# Reading the interface between a minibinder and a Dot/Icm effector

A tyrosine stands out on the target's helical surface, flanked by leucines, an isoleucine and a rim of acidic side chains. The target is a Dot/Icm type IV secretion effector from Gammaproteobacteria, or possibly one domain of it, and its partner is a helical minibinder of 84 residues. Every structure and outcome here is a prediction, with no affinity measurement behind it.

Target sequence: MLCESNIIALNKDLIMNLPNLKKLMRYKNDKIISRYCKDYPDAKMHAEEALKELMKFVWLCHKHRVDKKTHANDNSLNFSCVIHSEMSDIDNMWHTFLLFTRDYHDFCNHYLDGVFFHHEPLIDSDKNVFDKNDEEELTLYLSYIYDNLGESTLIKWFDDSIAIDEVSCS

Starting binder: MEMSEEEAEEYIEEMREVFREVAEELVEEGVSEEALEEYYEAIEENPAKNLFLGILRILRRILPKHTFKEVFLKLVFAEKKLQR

This is the structural model for those sequences.
Amino acid sequence: MLCESNIIALNKDLIMNLPNLKKLMRYKNDKIISRYCKDYPDAKMHAEEALKELMKFVWLCHKHRVDKKTHANDNSLNFSCVIHSEMSDIDNMWHTFLLFTRDYHDFCNHYLDGVFFHHEPLIDSDKNVFDKNDEEELTLYLSYIYDNLGESTLIKWFDDSIAIDEVSCS
Amino acid sequence: MEMSEEEAEEYIEEMREVFREVAEELVEEGVSEEALEEYYEAIEENPAKNLFLGILRILRRILPKHTFKEVFLKLVFAEKKLQR
């Protein structure tokens, strides 16, 4: 932990450097909504909801990166923020967004302070630093989601009972 | 995920069993007998479609926040393992 005088300055920098979750969740883009509906007519998650959950995921990954930098010795942060198989609707929205490369680049500039949000976590695949399918790592990730986004988000991401949106997007 | 009726029934029964095992943790936490009875009734009476959320609603009410988080994460983890 840094000294007391630096805690206030670091908290302001972390807050100012962190993307604002409410601002992220207000992001709108009719092009990616329409394309998602076209490509994934049977998706369980409605397009607008999938975009909101993608924004939560983007925020969580950025916050995790900041937290690891701030608390380098905190083993509770020793996990990867990754898309799991249960989160396929979120991943499909992410793939859809990536198809609109100019829009995606503009989004990263305006909402993520120019930090490009990579879909490919190359660092984890290049090294055997983390155990594959480690139950402990998953527990840390789930706990982090719970603490930062709440139980309703955790259910949406990992519960198979998420209602199928039978109404395709407009 | 398309399951036969038989596969769906098996999945639901496996989830009910997971919830029954959680009852041991409720006893350790000192949950009242009335609350424990309500929990068991919810396991058997909730329709399959609302089982997970119905149980969570009860657990959120009867457990302290820290204990609820631990139990909730265990349930999410168990559900993920069953869906492999």

That tyrosine is the target's Tyr146, met by Phe68, Lys69, Phe72 and Leu73 from binder helix 4, while helix 3 rests against the target's Ile155. Residues numbered above 84 always belong to the target, and the rest are the binder's unless stated otherwise. Each mutant is made from and compared with the reference, the best design so far.

## The acidic rim and the Tyr146 patch

What does M1V/R60N do to the starting design? It yields a poorer predicted binder. Arg60 on helix 3 forms a salt bridge with Glu151, which a short, neutral asparagine cannot reproduce, whereas Met1 only grazes the target. The lost charge is a plausible cause, but the mutant cannot be placed reliably on the target.

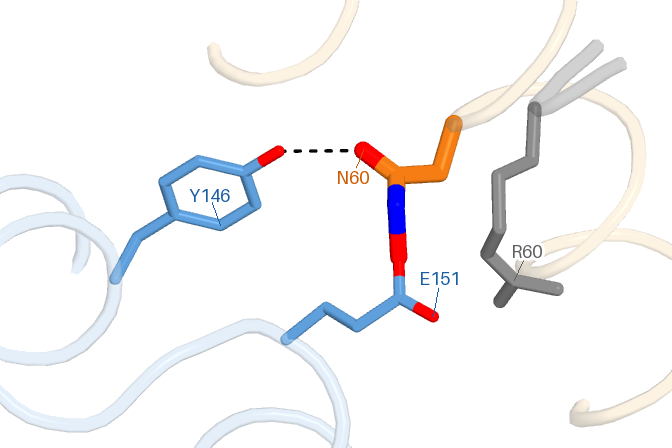
R60N near the target's Tyr146 and Glu151, with the old side chain gray, the new one orange and target residues blue. Each close-up shows one of several predicted models, with close polar atoms joined by dashes; some don't hold up in repeat predictions, and the text doesn't count them.

How does F72Q/L73F/K80V fare? It underperforms in silico. In the reference, Phe72 lies against Tyr146, Glu151, Leu154 and Ile155, Leu73 meets Leu142, Ser143 and Tyr146, and Lys80 pairs with Glu86. The mutant's binding geometry is uncertain, so the fault could lie with polarity at 72, bulk at 73 or the missing charge at 80.

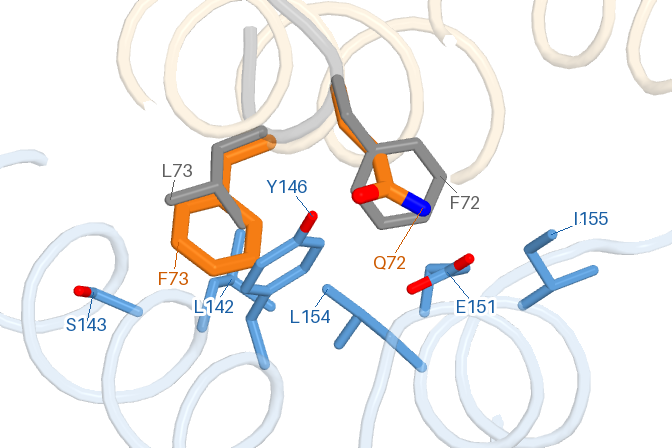
L73F and F72Q overlaid on the reference pose, with the target's Leu142, Tyr146, Leu154 and Ile155.

What follows from F52N/K69N/F72Y? The combination is predicted to be deleterious. It removes Lys69, which hydrogen-bonds to Ser143 and forms a salt bridge with Asp147. It also makes the lightly engaged position 52 polar and adds a hydroxyl to the ring at 72. With no dependable model of this complex, the new contacts are unknown.

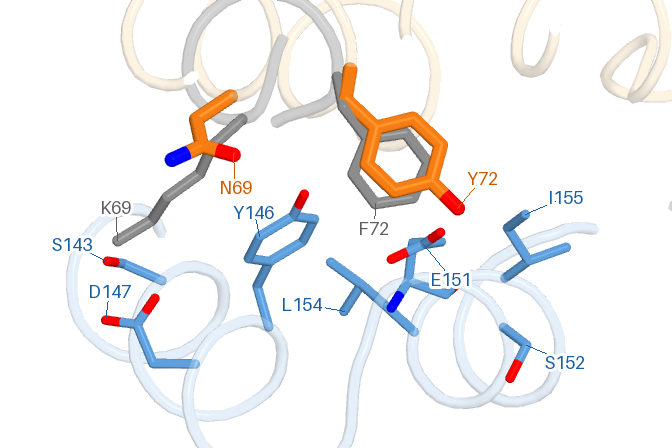
F72Y and K69N overlaid on the reference pose, with the target's Ser143, Tyr146, Asp147 and Glu151.

Where does K69A/F77S/E79W stand? It comes out behind in the prediction. Alanine cannot keep the polar bonds of Lys69, and serine offers little to replace Phe77 against Glu135 and Leu138. Tryptophan removes a negative charge beside Asp159 but adds considerable bulk. No trustworthy pose emerges to separate these changes along helix 4.

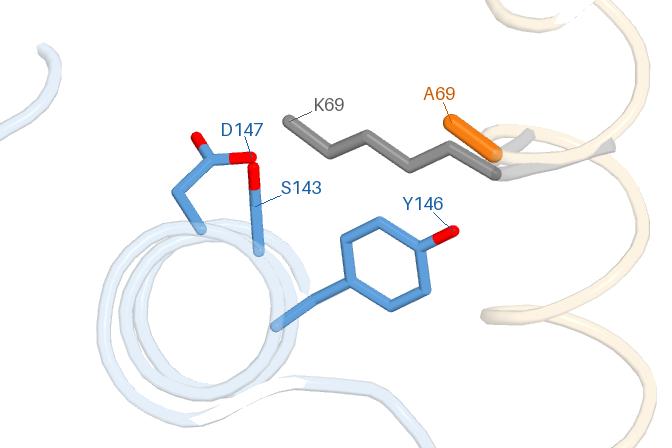
K69A overlaid on the reference pose, with the target's Ser143, Tyr146 and Asp147.

## Helix 4 and the target's loops

What is the effect of K49E/E79S/R84Q? This mutant is a better predicted binder and becomes the reference. Glu79 sits close to the like-charged Asp159, while Ser79 nestles against Ser161 and hydrogen-bonds to its backbone. Loop positions 49 and 84 make no lasting target contact before or after. Trading repulsion for a hydrogen bond is the likeliest explanation, although E79S is not tested alone.

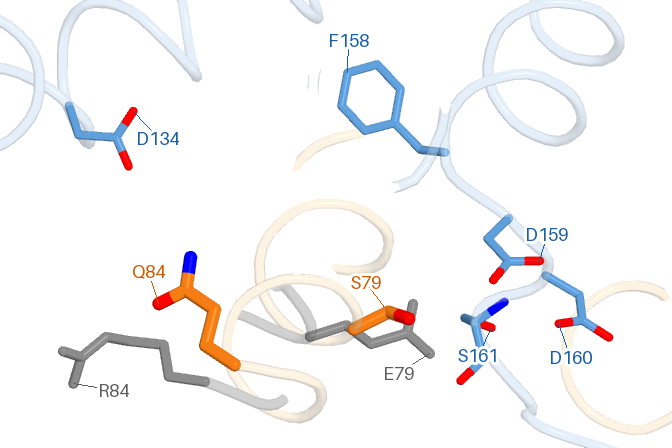
E79S and R84Q with the target's Asp134, Asp159, Asp160 and Ser161.

How does F72Y/K80R compare with this reference? It is expected to reduce affinity. The binder shifts, and Tyr72 keeps Leu154 and Ile155 but leaves Tyr146 and Glu151 for Ile162. Arg80 preserves the lysine's bonds to the target's His84 and Glu86, yet loses its packing against Phe158. Leu53 also parts from Ile155, so the rearrangement may cost more than it returns.

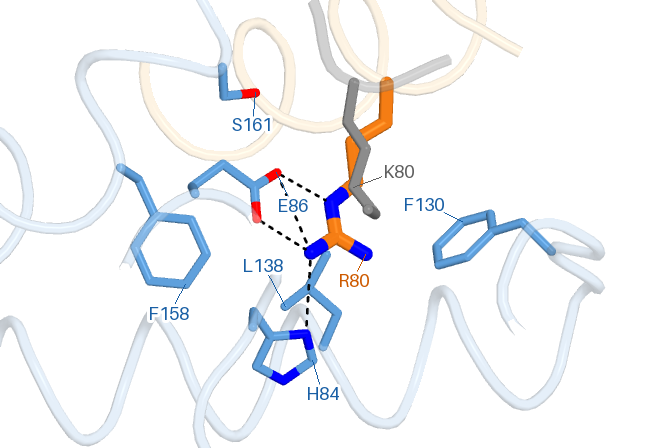
K80R with the target's His84, Glu86, Leu138 and Phe158, the old binder overlaid on the new pose.

What happens with F68L/Q83R? The pair underperforms in silico. At one end of helix 4, Phe68 rests on Tyr146 and Glu151, which leucine scarcely reaches. At the other, Gln83 hydrogen-bonds to the backbone of Asp160, whereas arginine only brushes Glu86. Either loosened end could account for the result.

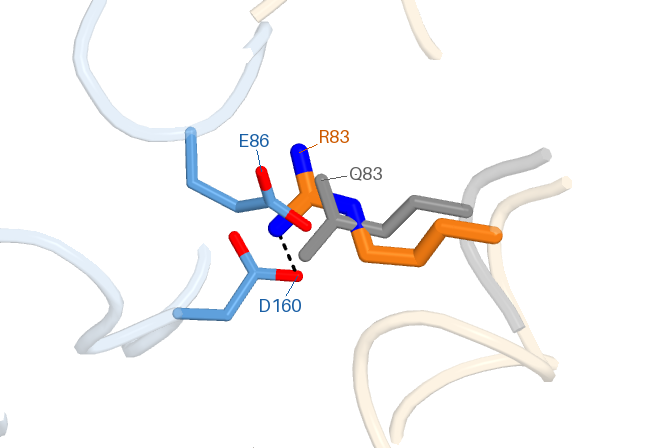
Q83R with the target's Glu86 and Asp160, the old binder overlaid on the new pose.

## Helix 3 and the Glu135 side

How does the design respond to L56A/K81A? It becomes a poorer predicted binder. Position 56 on helix 3 makes only glancing contact with Ile155, whether leucine or alanine. The clearer change is on helix 4, where the salt bridge from Lys81 to Glu135 disappears. That loss probably contributes, though a smaller residue at 56 may matter too.

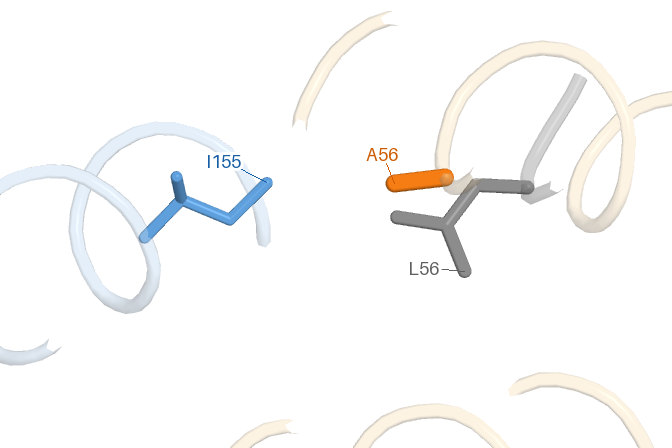
L56A beside the target's Ile155.

What about M15L/F52E? These substitutions are predicted to be deleterious together. In the current reference, Phe52 on helix 3 leans on Ile162. Glutamate gives up that nonpolar contact and brings a negative charge close to Asp159. Position 15 on helix 1 has no steady target contact in either form, which points suspicion at Glu52.

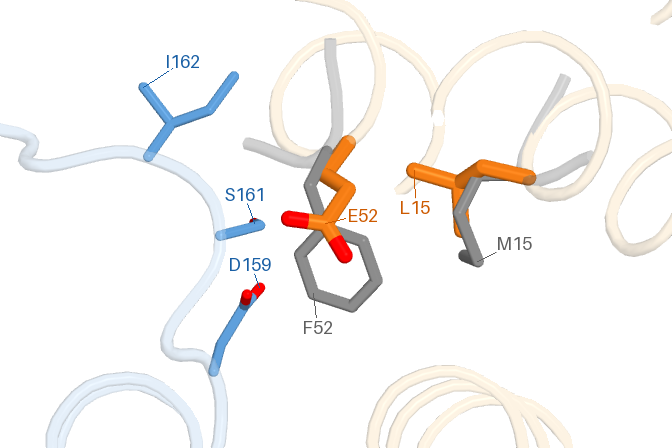
F52E and M15L with the target's Asp159, Ser161 and Ile162.

Where does L56F/F77K land? It comes out far behind in the prediction. Lysine might seem suited to nearby Glu135, but it replaces a ring that also covers the nonpolar Leu138. Phenylalanine at 56 may crowd a spot where leucine just reaches Ile155. Both ideas remain conjecture, since the mutant finds no convincing placement.

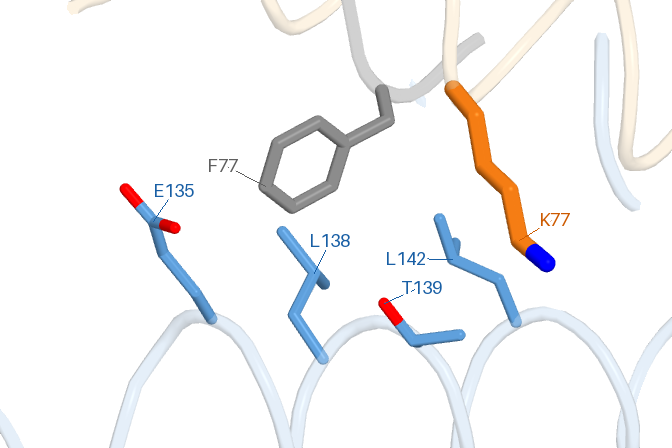
F77K overlaid on the reference pose, with the target's Glu135, Leu138, Thr139 and Leu142.

What does F77I/K80R bring? It outperforms the reference in silico, and both substitutions are carried forward. Ile77 retains Glu135 and Leu138 and also reaches Leu142. Arg80 keeps the hydrogen bond to the target's His84 and the salt bridge with Glu86. Elsewhere, Val76 picks up Ile162, Lys81 meets Phe130 and Glu49 touches Asp165. Because K80R falls behind when paired with F72Y, the fit of the branched isoleucine may make the difference.

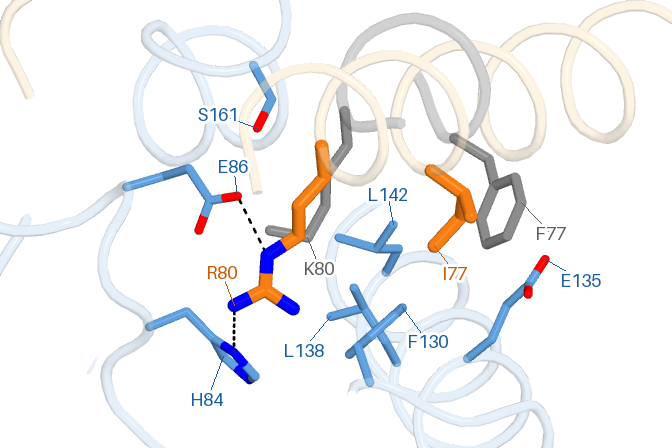
K80R and F77I with the target's His84, Glu86, Glu135, Leu138 and Leu142.

How does F52M/S79H measure up? It is expected to reduce affinity sharply. Methionine hardly reaches Ile162, where Phe52 sits snugly, and histidine loses the serine's hydrogen bond to the Ser161 backbone. Packing of Tyr11 on Ile164 and Glu49 on Asp165 also goes, suggesting that the binder's hold on this whole target loop slackens.

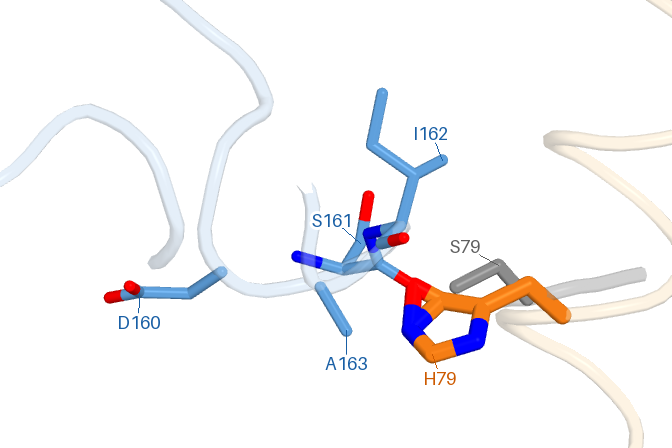
S79H with the target's Asp160, Ser161, Ile162 and Ala163.

## Around Glu151 and Ile155

What comes of L56I/F72Y? The mutant comes out ahead in the prediction and takes over as the reference. Ile56 packs against Ile155, which leucine only skims. The pose shifts: Arg60 gains a hydrogen bond to Ser152, and both Arg60 and Phe68 settle onto Ile155. Tyr72 holds Leu154 and Ile155, while neither it nor Phe68 still rests on Tyr146. F72Y also appears in two mutants that fall behind, so its value seems to depend on its partners.

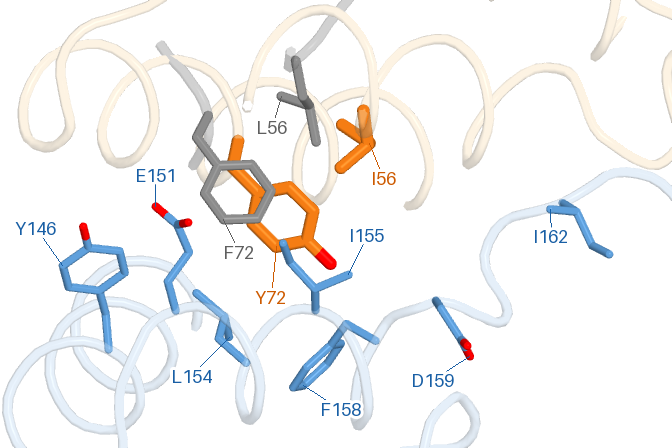
F72Y and L56I with the target's Tyr146, Glu151, Leu154 and Ile155.

How does E2G/F68L/L75A perform? It is a much poorer predicted binder. Phe68 now lies against Glu151 and Ile155, whereas leucine merely grazes Tyr146. The binder moves, Tyr72 leaves Leu154 for Tyr146 and Glu151, and the bond from Arg60 to Ser152 breaks. Positions 2 and 75 have no persistent target contact, although shrinking Leu75 could disturb the binder's own packing.

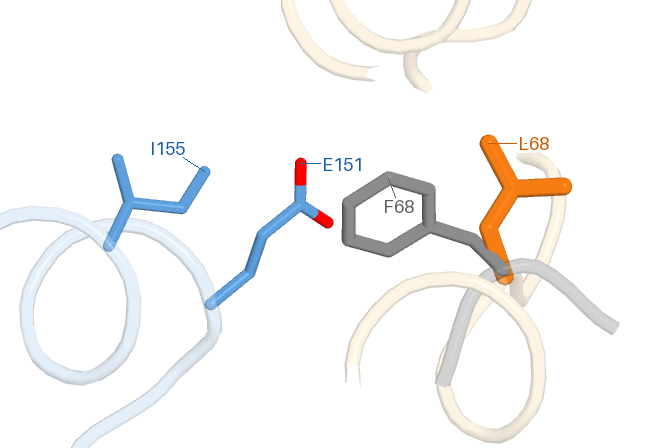
F68L beside the target's Glu151 and Ile155.

What is the result of M1Y/F68M? The pair is predicted to be strongly deleterious. Methionine is nonpolar but flexible, and it keeps none of the ring's contacts with Glu151 and Ile155. Arg60 lets go of Ser152 and Ile155 as well. Position 1 gives up only a faint touch on Ser85, making the change at 68 the more probable cause.

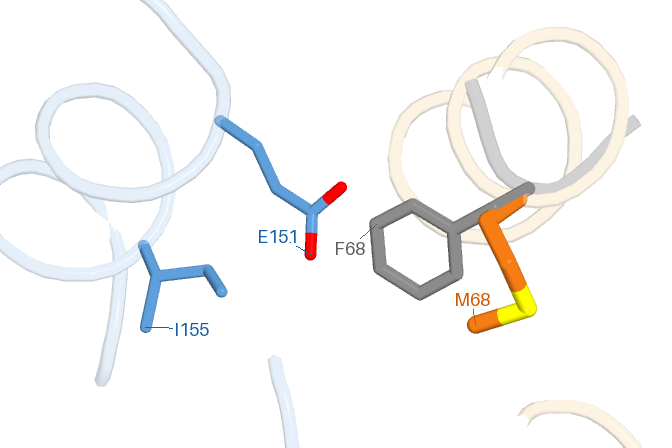
F68M beside the target's Glu151 and Ile155.

How does F68L/Q83R behave on the present reference? It underperforms in silico here too. This time Arg83 forms a salt bridge with Glu86 and lies against Asp160. However, Leu68 only skirts Glu151, and in the shifted pose Phe52 loses Ile162 while Arg60 loses Ser152 and Ile155. The new ion pair apparently cannot make up for those losses.

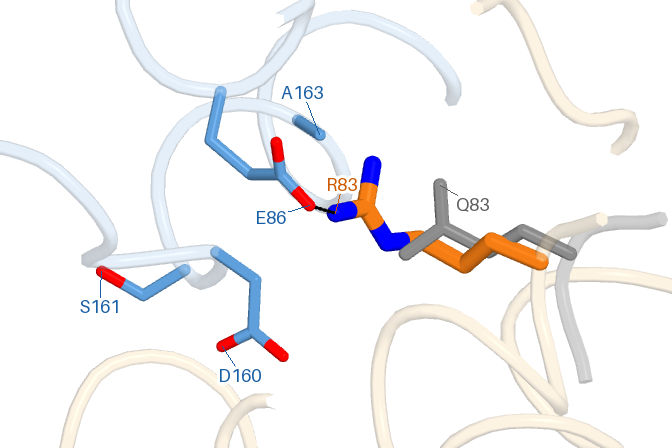
Q83R with the target's Glu86, Asp160 and Ser161, the old binder overlaid on the new pose.

What does N50E/F68L do? A large reduction in affinity is expected. Leu68 again makes scant contact with Glu151, Arg60 releases Ser152 and Ile155, and Tyr72 trades Leu154 for a hydrogen bond to Glu151. The recurring pattern suggests that Phe68 helps hold its neighbors in place. Loop position 50 makes no steady target contact, so the contacts do not reveal what N50E adds.

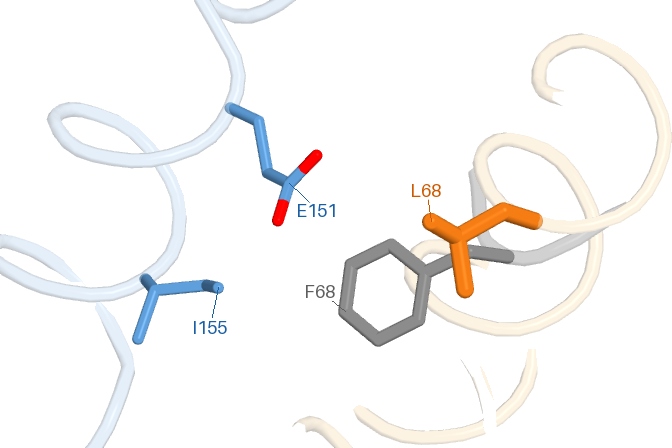
F68L with the target's Glu151 and Ile155.

## The whole interface

The best design is the reference established by L56I/F72Y. It carries K49E/L56I/F72Y/F77I/E79S/K80R/R84Q and is a far better predicted binder than the start, with a confidently modelled interface.

Final binder: MEMSEEEAEEYIEEMREVFREVAEELVEEGVSEEALEEYYEAIEENPAENLFLGIIRILRRILPKHTFKEVYLKLVIASRKLQQ

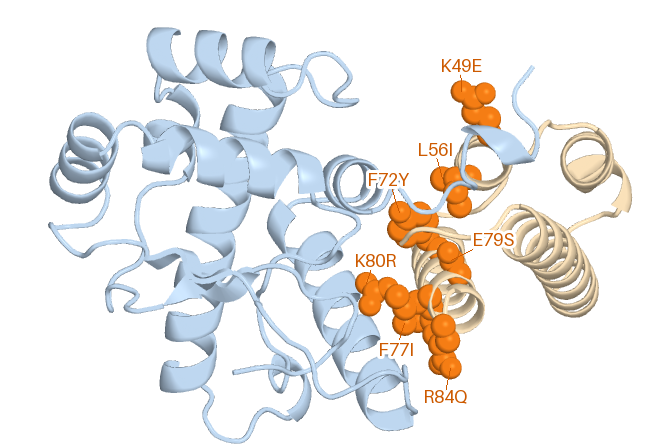
The final complex, with the target pale blue, the binder pale orange and side chains that differ from the start as orange spheres.

The predictions favor a largely nonpolar face built from helices 3 and 4. Ile56, Phe68 and Tyr72 gather around the target's Ile155, Leu73 and Val76 cover Leu142, Ile77 meets Phe130 and Leu138, and Phe52 rests on Ile162. Isoleucine is the favored residue at 56 and 77, and phenylalanine at 52 and 68, while the choice of ring at 72 appears to depend on its neighbors.

Around that face, the models favor positive side chains opposite the acidic rim: Arg60 with Glu151, Lys69 with Asp147, Arg80 with Glu86 and Lys81 with Glu135. At 79 they favor a small, neutral serine beside the target's acidic loop.

The predictions argue against removing those positive charges, placing an acid near Asp159, putting a large ring at 79 or making position 77 polar. These preferences are inferred from substitutions made in combination. The most consistent is to keep Phe68, since every mutant that replaces it comes out behind in the prediction.